# Tuning a minibinder against a bacterial DUF507 family protein

Target sequence (a DUF507 family protein, possibly a single domain of it): MRLYQKKIPVIAQEIVKRLTTEDDIETRNGPEVQLDIESVLNEYIRLEREITDKAREHLKNTGLSFEHFGRVKRAKAEERDFAMGEEGIRYMSTQMLEILMQSTHVDEIYSDDREIRSKLEAVLQKYMTLDEEIEEEVRKRLKNLEEGSSAWDIEYKKMLLRMKSKYQLE

Starting minibinder, 63 residues: SASNLTRAEVLRRLAHLARVYVQLPSEDEREERKEAFFARHSGALDRDEFDFVFEALVRRAAQ

Computed backbone of the complex, before any changes:
């Protein structure tokens, strides 16, 4: 489960469109509200990258092998109260609701907090499960090759690159 | 019509409205938004409470 920086504009645009279309909020300045939402998502990626870098530095400084990376990253995230995965989605939806409450580009907020957070989280989940969807699709298309063979490895790399380009992840 | 918002949620949206309100140049638009909000949430705040709290929130937002 991962938030891609390249997807931030489309996520924020879909959020503003959904919230305005469903009468959760009113705004005369949708593009500025989109930028408000983008700022939350950009900060989340910035913090995630910083935590990743600190985990790598910790492994280097302590001589731990990379098999410990996941455990060390979780420890570094906990030190900063940084939530990942499903908890990260809840964290970001809470921060997005907060910025909507502060932004004067939002003219009015009509629906309750739970309803708004639910819609924010639904859009995030749609875009944050792309890796799992791509991996599943690639394996389906390669099921006629023996996994681990040279042919499988070549076709896997080619298909993964094609699918990531198709979803505009990189 | 009746709102499903809690009193705390209504107060947060009222604080937001106060921040927007101080930036609106038209007195007619300011009054329209204030009264529309009251009409929507009069079940959570009566007229006296609304006027008192909103005036305080507007003063805070104007600082």

The site centers on target residues 98 to 116. A loop running through Thr104, Val106, Asp107, Glu108, Ile109, Tyr110, Ser111 and Asp112 connects helical segments that carry Glu98 and Met101 on one side and Asp113 on the other. The target's Glu26 and Arg28 lie nearby on another loop. Overall, this is an acidic surface with some hydrophobic side chains mixed in.

All structures here are models, and every verdict on binding comes from a calculation on the predicted interface, not from an experiment. Each round makes one mutation in the current lead, which is initially the starting design.

## The middle of helix 1

Round 1 changes the binder's histidine 16 to glutamine. His16 hydrogen bonds to the backbone of the target's Met101 and Val106, and packs against both of them and Ile109. Predicted affinity falls sharply.

Gln16 still touches Met101 and bonds to Val106, but the rest is lost. Neighboring contacts rearrange too, with some gained while binder Val20 and Gln23 lose their interactions with target Thr104. The likely lesson is that a flat, rigid imidazole combines hydrogen bonding and packing here in a way a flexible amide cannot.

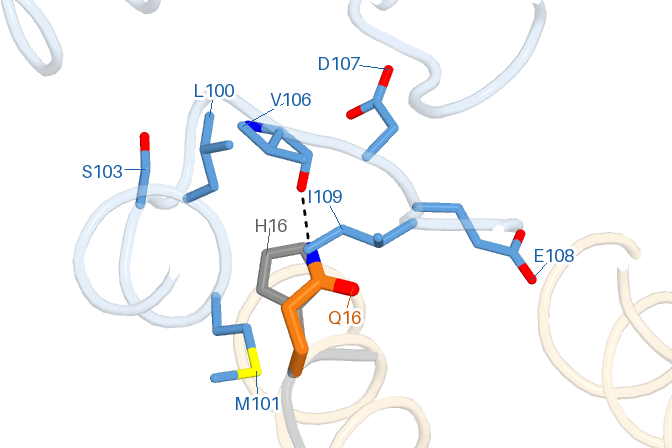
Histidine 16 to glutamine, with the old side chain in gray, the new one in orange and target residues, including Met101, Val106 and Ile109, in blue. Dashes in these pictures mark polar contacts in a single prediction; the discussion ignores those that don't recur across predictions.

## The N-terminal loop and helix 2

Round 2 takes asparagine 4 to serine, at a binder loop position with no stable contact with the target. The modelled interface is essentially unchanged, and the mutation is not kept. Ser4 only grazes the target's Asp112, so exchanging small polar residues here probably has little to act on.

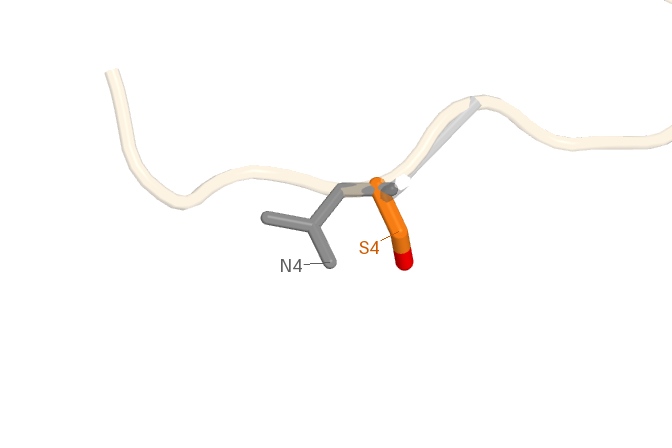
Asparagine 4 to serine, with no target residue near enough to be drawn.

In round 3, glycine 43 to histidine adds a side chain at a helix 2 position that makes no lasting target contact. The predicted effect is neutral, so Gly43 stays. His43 finds no partner on the target either, which presumably explains the indifference.

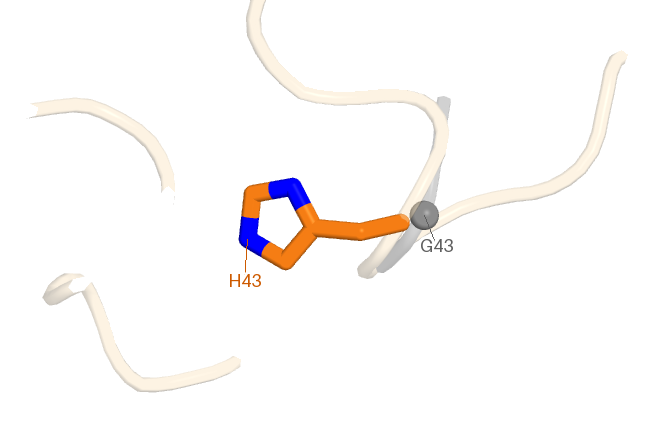
Glycine 43 to histidine, with no target residue within drawing range.

Round 4 returns to the binder's N-terminal loop with leucine 5 to tyrosine. Leu5 rests against the target's Asp112. The calculation disfavors the change.

This is despite a richer set of contacts: Tyr5 packs against Tyr110, Ser111 and Asp112 and hydrogen bonds to the Tyr110 backbone, while binder Arg13 also comes against Asp112. The contacts don't explain the loss, so be wary of judging a mutation by how much it touches.

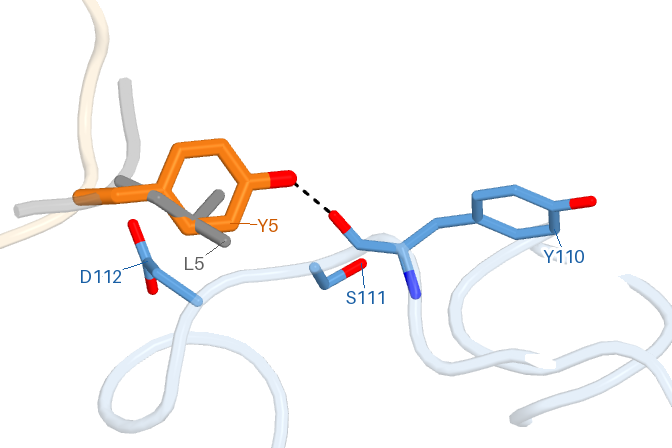
Leucine 5 to tyrosine, beside target Tyr110, Ser111 and Asp112.

Round 5 replaces the same residue, and its contact with Asp112, by mutating leucine 5 to histidine. The modelled interface deteriorates badly. His5 also bonds to the target's Tyr110 backbone and packs against Ser111 and Asp112, while binder Val20 slips off target Thr104. Both polar rings make the same new hydrogen bond and both fare worse than leucine, so perhaps that bond costs more in desolvation or strain than it returns.

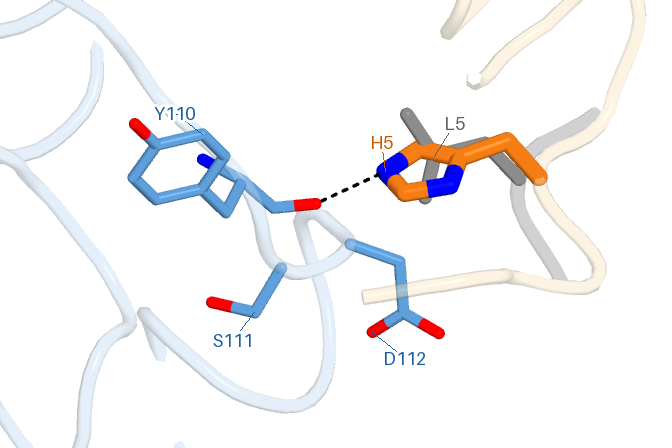
Leucine 5 to histidine, shown with target Tyr110, Ser111 and Asp112.

## Helices 1 and 2 along the target's long loop

Round 6 reverses a charge in helix 1: glutamate 9 to arginine. Glu9 packs against the target's Asp112 and Asp113, close to their like charges, and hydrogen bonds to the Asp113 backbone. The predicted effect is strongly negative.

The model no longer places the binder with confidence, so there are no new contacts to interpret. One plausible reason is that glutamate accepts a hydrogen bond from a backbone NH, which an arginine side chain cannot do. The target's Arg114 is also nearby, so the neighborhood is not purely acidic.

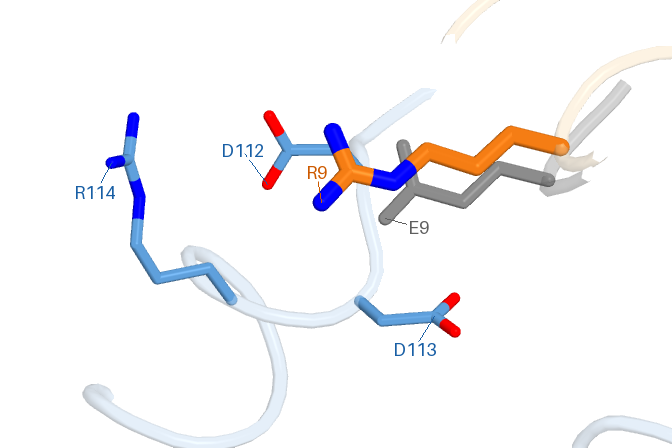
Glutamate 9 to arginine, near target Asp112, Asp113 and Arg114.

Round 7 mutates arginine 40 to asparagine in helix 2, where Arg40 forms a salt bridge with the target's Glu108 and lies against Tyr110. Predicted affinity drops steeply. Asn40 holds no steady contact with the target, probably because it lacks both the length to reach the ring and the charge to pair with the carboxylate.

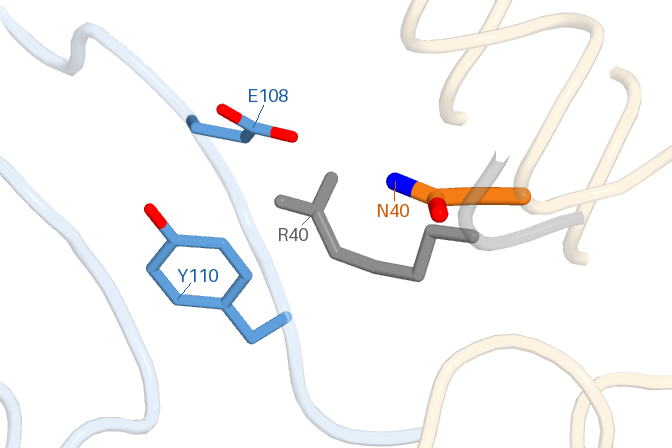
Arginine 40 to asparagine, with target Glu108 and Tyr110.

Round 8 tries histidine 16 to proline, at the binder residue that engages the target's Met101, Val106 and Ile109. The calculation heavily disfavors it, and no reliable binding geometry emerges. Proline cannot donate hydrogen bonds and tends to kink a helix. Together with the glutamine result, this suggests that the position depends on histidine's particular shape and chemistry.

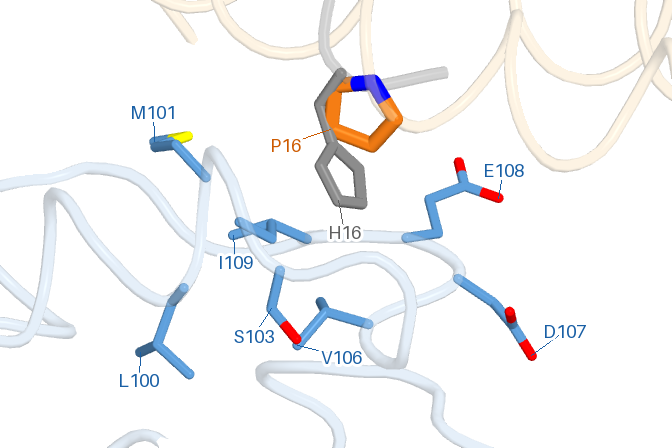
Histidine 16 to proline, among target residues including Met101, Val106 and Ile109.

In round 9, arginine 40 to isoleucine puts a hydrophobic side chain in place of the one touching target Glu108 and Tyr110. The modelled interface deteriorates markedly. Like asparagine, Ile40 has no persistent contact with the target. Neither a polar nor a nonpolar shorter residue substitutes, which points to a need for reach and positive charge.

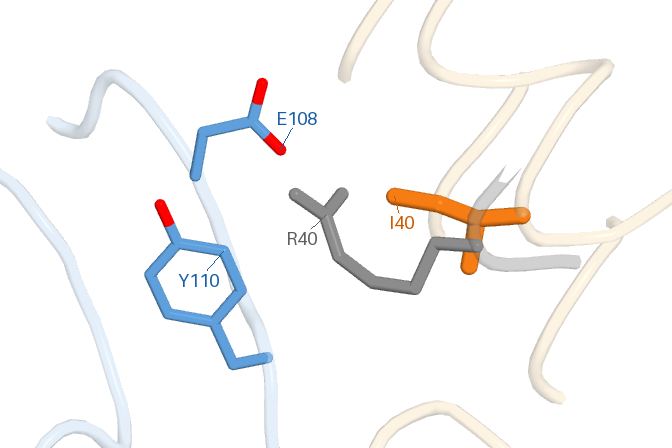
Arginine 40 to isoleucine, opposite target Glu108 and Tyr110.

Round 10 is glutamate 9 to aspartate, shortening the binder side chain that packs on Asp112 and Asp113 and bonds to the latter's backbone. Predicted affinity falls, though less than with arginine.

Asp9 remains near the negative charge of the target's Asp113 but loses the packing and the hydrogen bond. It seems to pay the repulsion without the compensation. Taken together, the substitutions suggest that this position needs a hydrogen bond acceptor at glutamate's length.

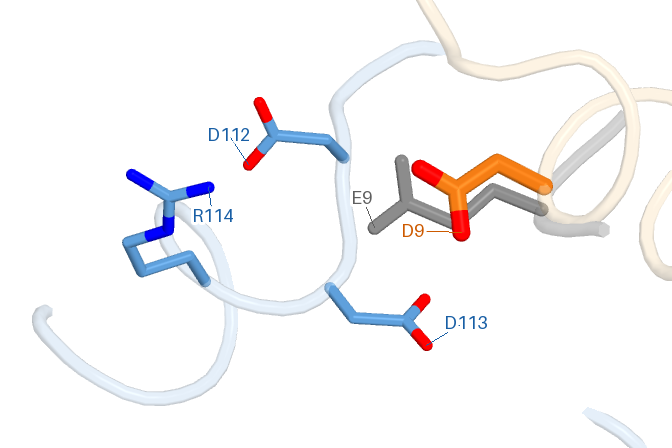
Glutamate 9 to aspartate, alongside target Asp112, Asp113 and Arg114.

Round 11 changes phenylalanine 37 to leucine in helix 2. Phe37 only brushes the target's Glu108. The result is a large fall in predicted affinity, and the binder's placement becomes uncertain. Such a faint contact hardly accounts for this. The ring may instead brace the binder's helices in the arrangement the site requires.

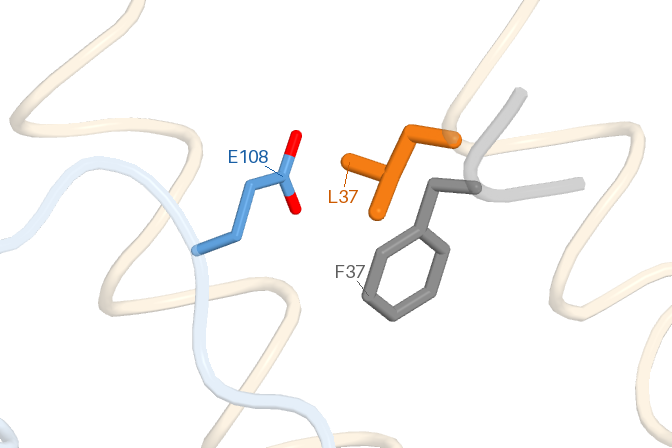
Phenylalanine 37 to leucine, next to target Glu108.

## Helix 3 and the interface side of helices 1 and 2

Round 12 mutates valine 53 to leucine in the binder's third helix, where Val53 has no steady contact with the target. The modelled interface improves, and this design becomes the current lead.

Leu53 doesn't engage the target either, but binder Arg33 gains a salt bridge with target Glu26. The effect is presumably indirect. Leucine suits a helix better than the beta-branched valine does, and it may pack the bundle a little differently.

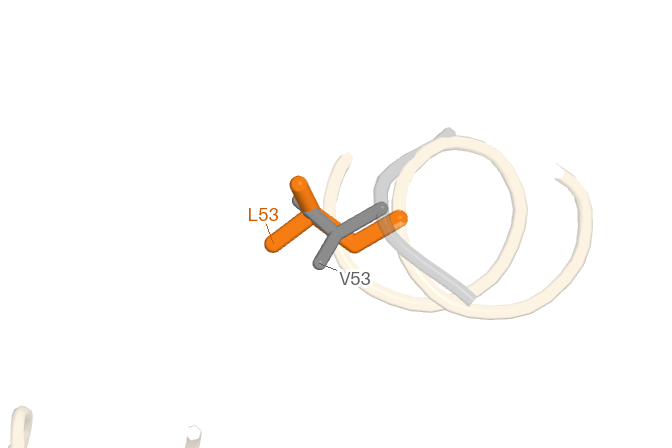
Valine 53 to leucine, with no target residue close enough to show.

Round 13, now with Leu53 in place, is arginine 33 to tyrosine. In the current lead, this helix 2 arginine forms salt bridges with the target's Glu26 and Glu108, while sitting near the like charge of target Arg28. The mutation is strongly disfavored by the calculation, which cannot settle on a trustworthy complex. Pairing with acids on separate target loops likely outweighs the repulsion, and a neutral ring cannot do that job.

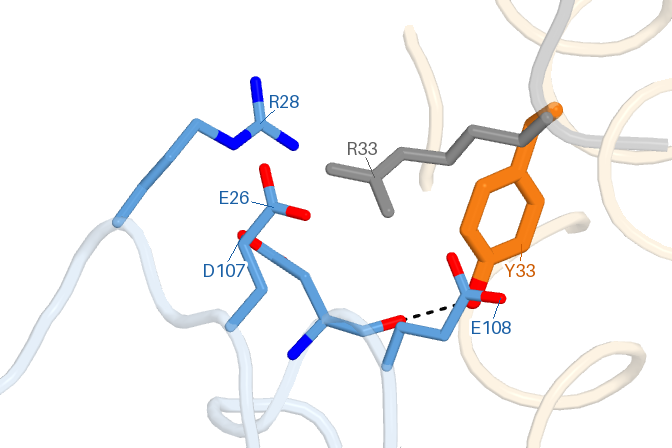
Arginine 33 to tyrosine, with target Glu26, Arg28, Asp107 and Glu108.

Round 14 takes arginine 12 to valine in helix 1. In the current lead, Arg12 pairs with the target's Glu98 and Asp113 and packs against Met101. Predicted affinity holds about level, and the lead keeps its arginine. Val12 preserves the Met101 contact without the salt bridges. Those ion pairs may be worth little more than the interactions with water that they replace.

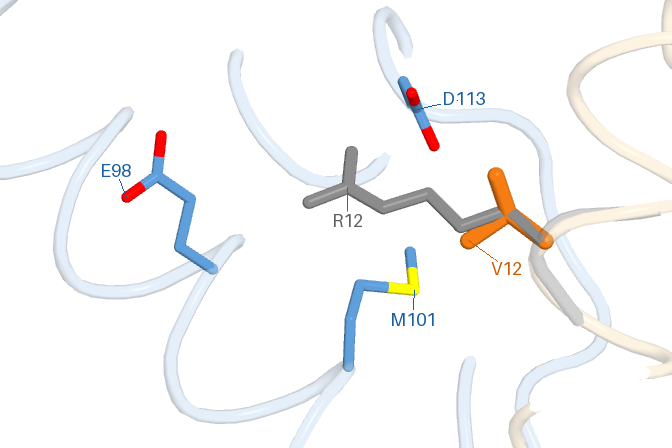
Arginine 12 to valine, near target Glu98, Met101 and Asp113.

Round 15 adds a hydroxyl through phenylalanine 37 to tyrosine, at the binder ring that skims target Glu108. The modelled interface deteriorates severely. Tyr37 touches Glu108 just as lightly, so the contacts offer no explanation. Since leucine also fares poorly, the position may need a full aromatic ring yet have no room or partner for a hydroxyl.

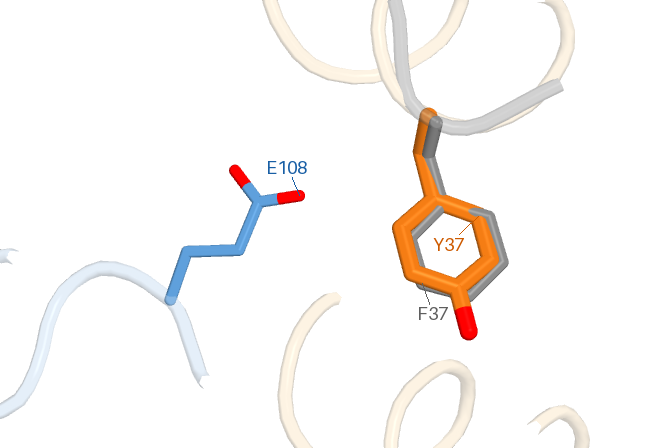
Phenylalanine 37 to tyrosine, beside target Glu108.

## The loop between helices 1 and 2

Round 16 changes the binder's leucine 24 to phenylalanine. Leu24 makes only glancing contact with the target's Arg28. Predicted affinity rises, and the mutation joins Leu53 in the current lead.

Phe24 packs against target Asp107, and binder Leu17 now packs against Glu108. Meanwhile, binder Gln23 gives up its packing and side-chain hydrogen bond with target Thr104 and bonds to that residue's backbone instead. The broader ring probably covers surface that leucine leaves open, letting this end of helix 1 settle against the target loop.

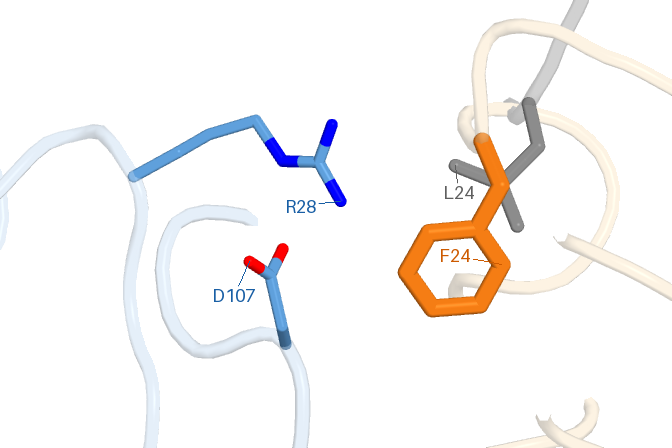
Leucine 24 to phenylalanine, with target Arg28 and Asp107.

## What this target wants from a binder

The best design overall carries valine 53 to leucine and leucine 24 to phenylalanine. Its interface is modelled with confidence, and its predicted affinity is far above that of the starting design.

Final sequence: SASNLTRAEVLRRLAHLARVYVQFPSEDEREERKEAFFARHSGALDRDEFDFLFEALVRRAAQ

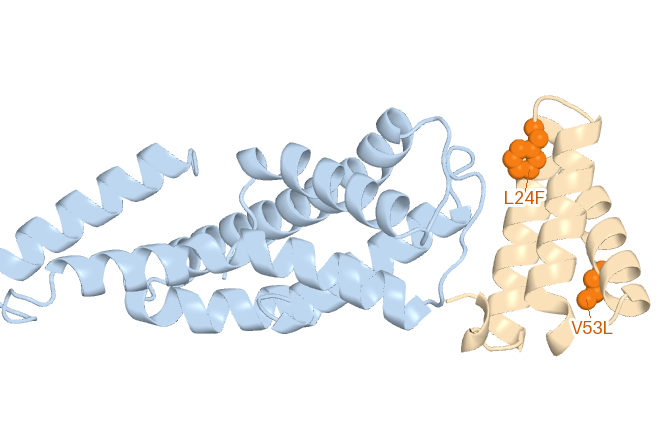
The whole final complex, with the target in pale blue, the binder in pale orange and the side chains that differ from the start as orange spheres.

The predictions favor a binder that hydrogen bonds to the target's backbone with side chains of just the right shape and length. His16 does this at Met101 and Val106, and Glu9 at Asp113 despite the like charge. Binder Arg13, Arg19 and Gln23 also bond to the backbone, though their importance is untested.

On helix 2, the calculation favors long, positive side chains: Arg33 reaching target Glu26 and Glu108, and Arg40 reaching Glu108 and Tyr110. It prefers hydrophobic residues in supporting roles, with leucine at binder positions 5 and 53 and phenylalanine at 24 and 37. Positions 4, 12 and 43 tolerate the substitutions tried.

By these predictions, avoid polar rings at binder position 5, shortening or reversing the charge of Glu9, replacing His16, and neutralizing Arg33 or Arg40. Leave Phe37 alone as well, since even conservative changes there are strongly disfavored despite how little of the target it touches.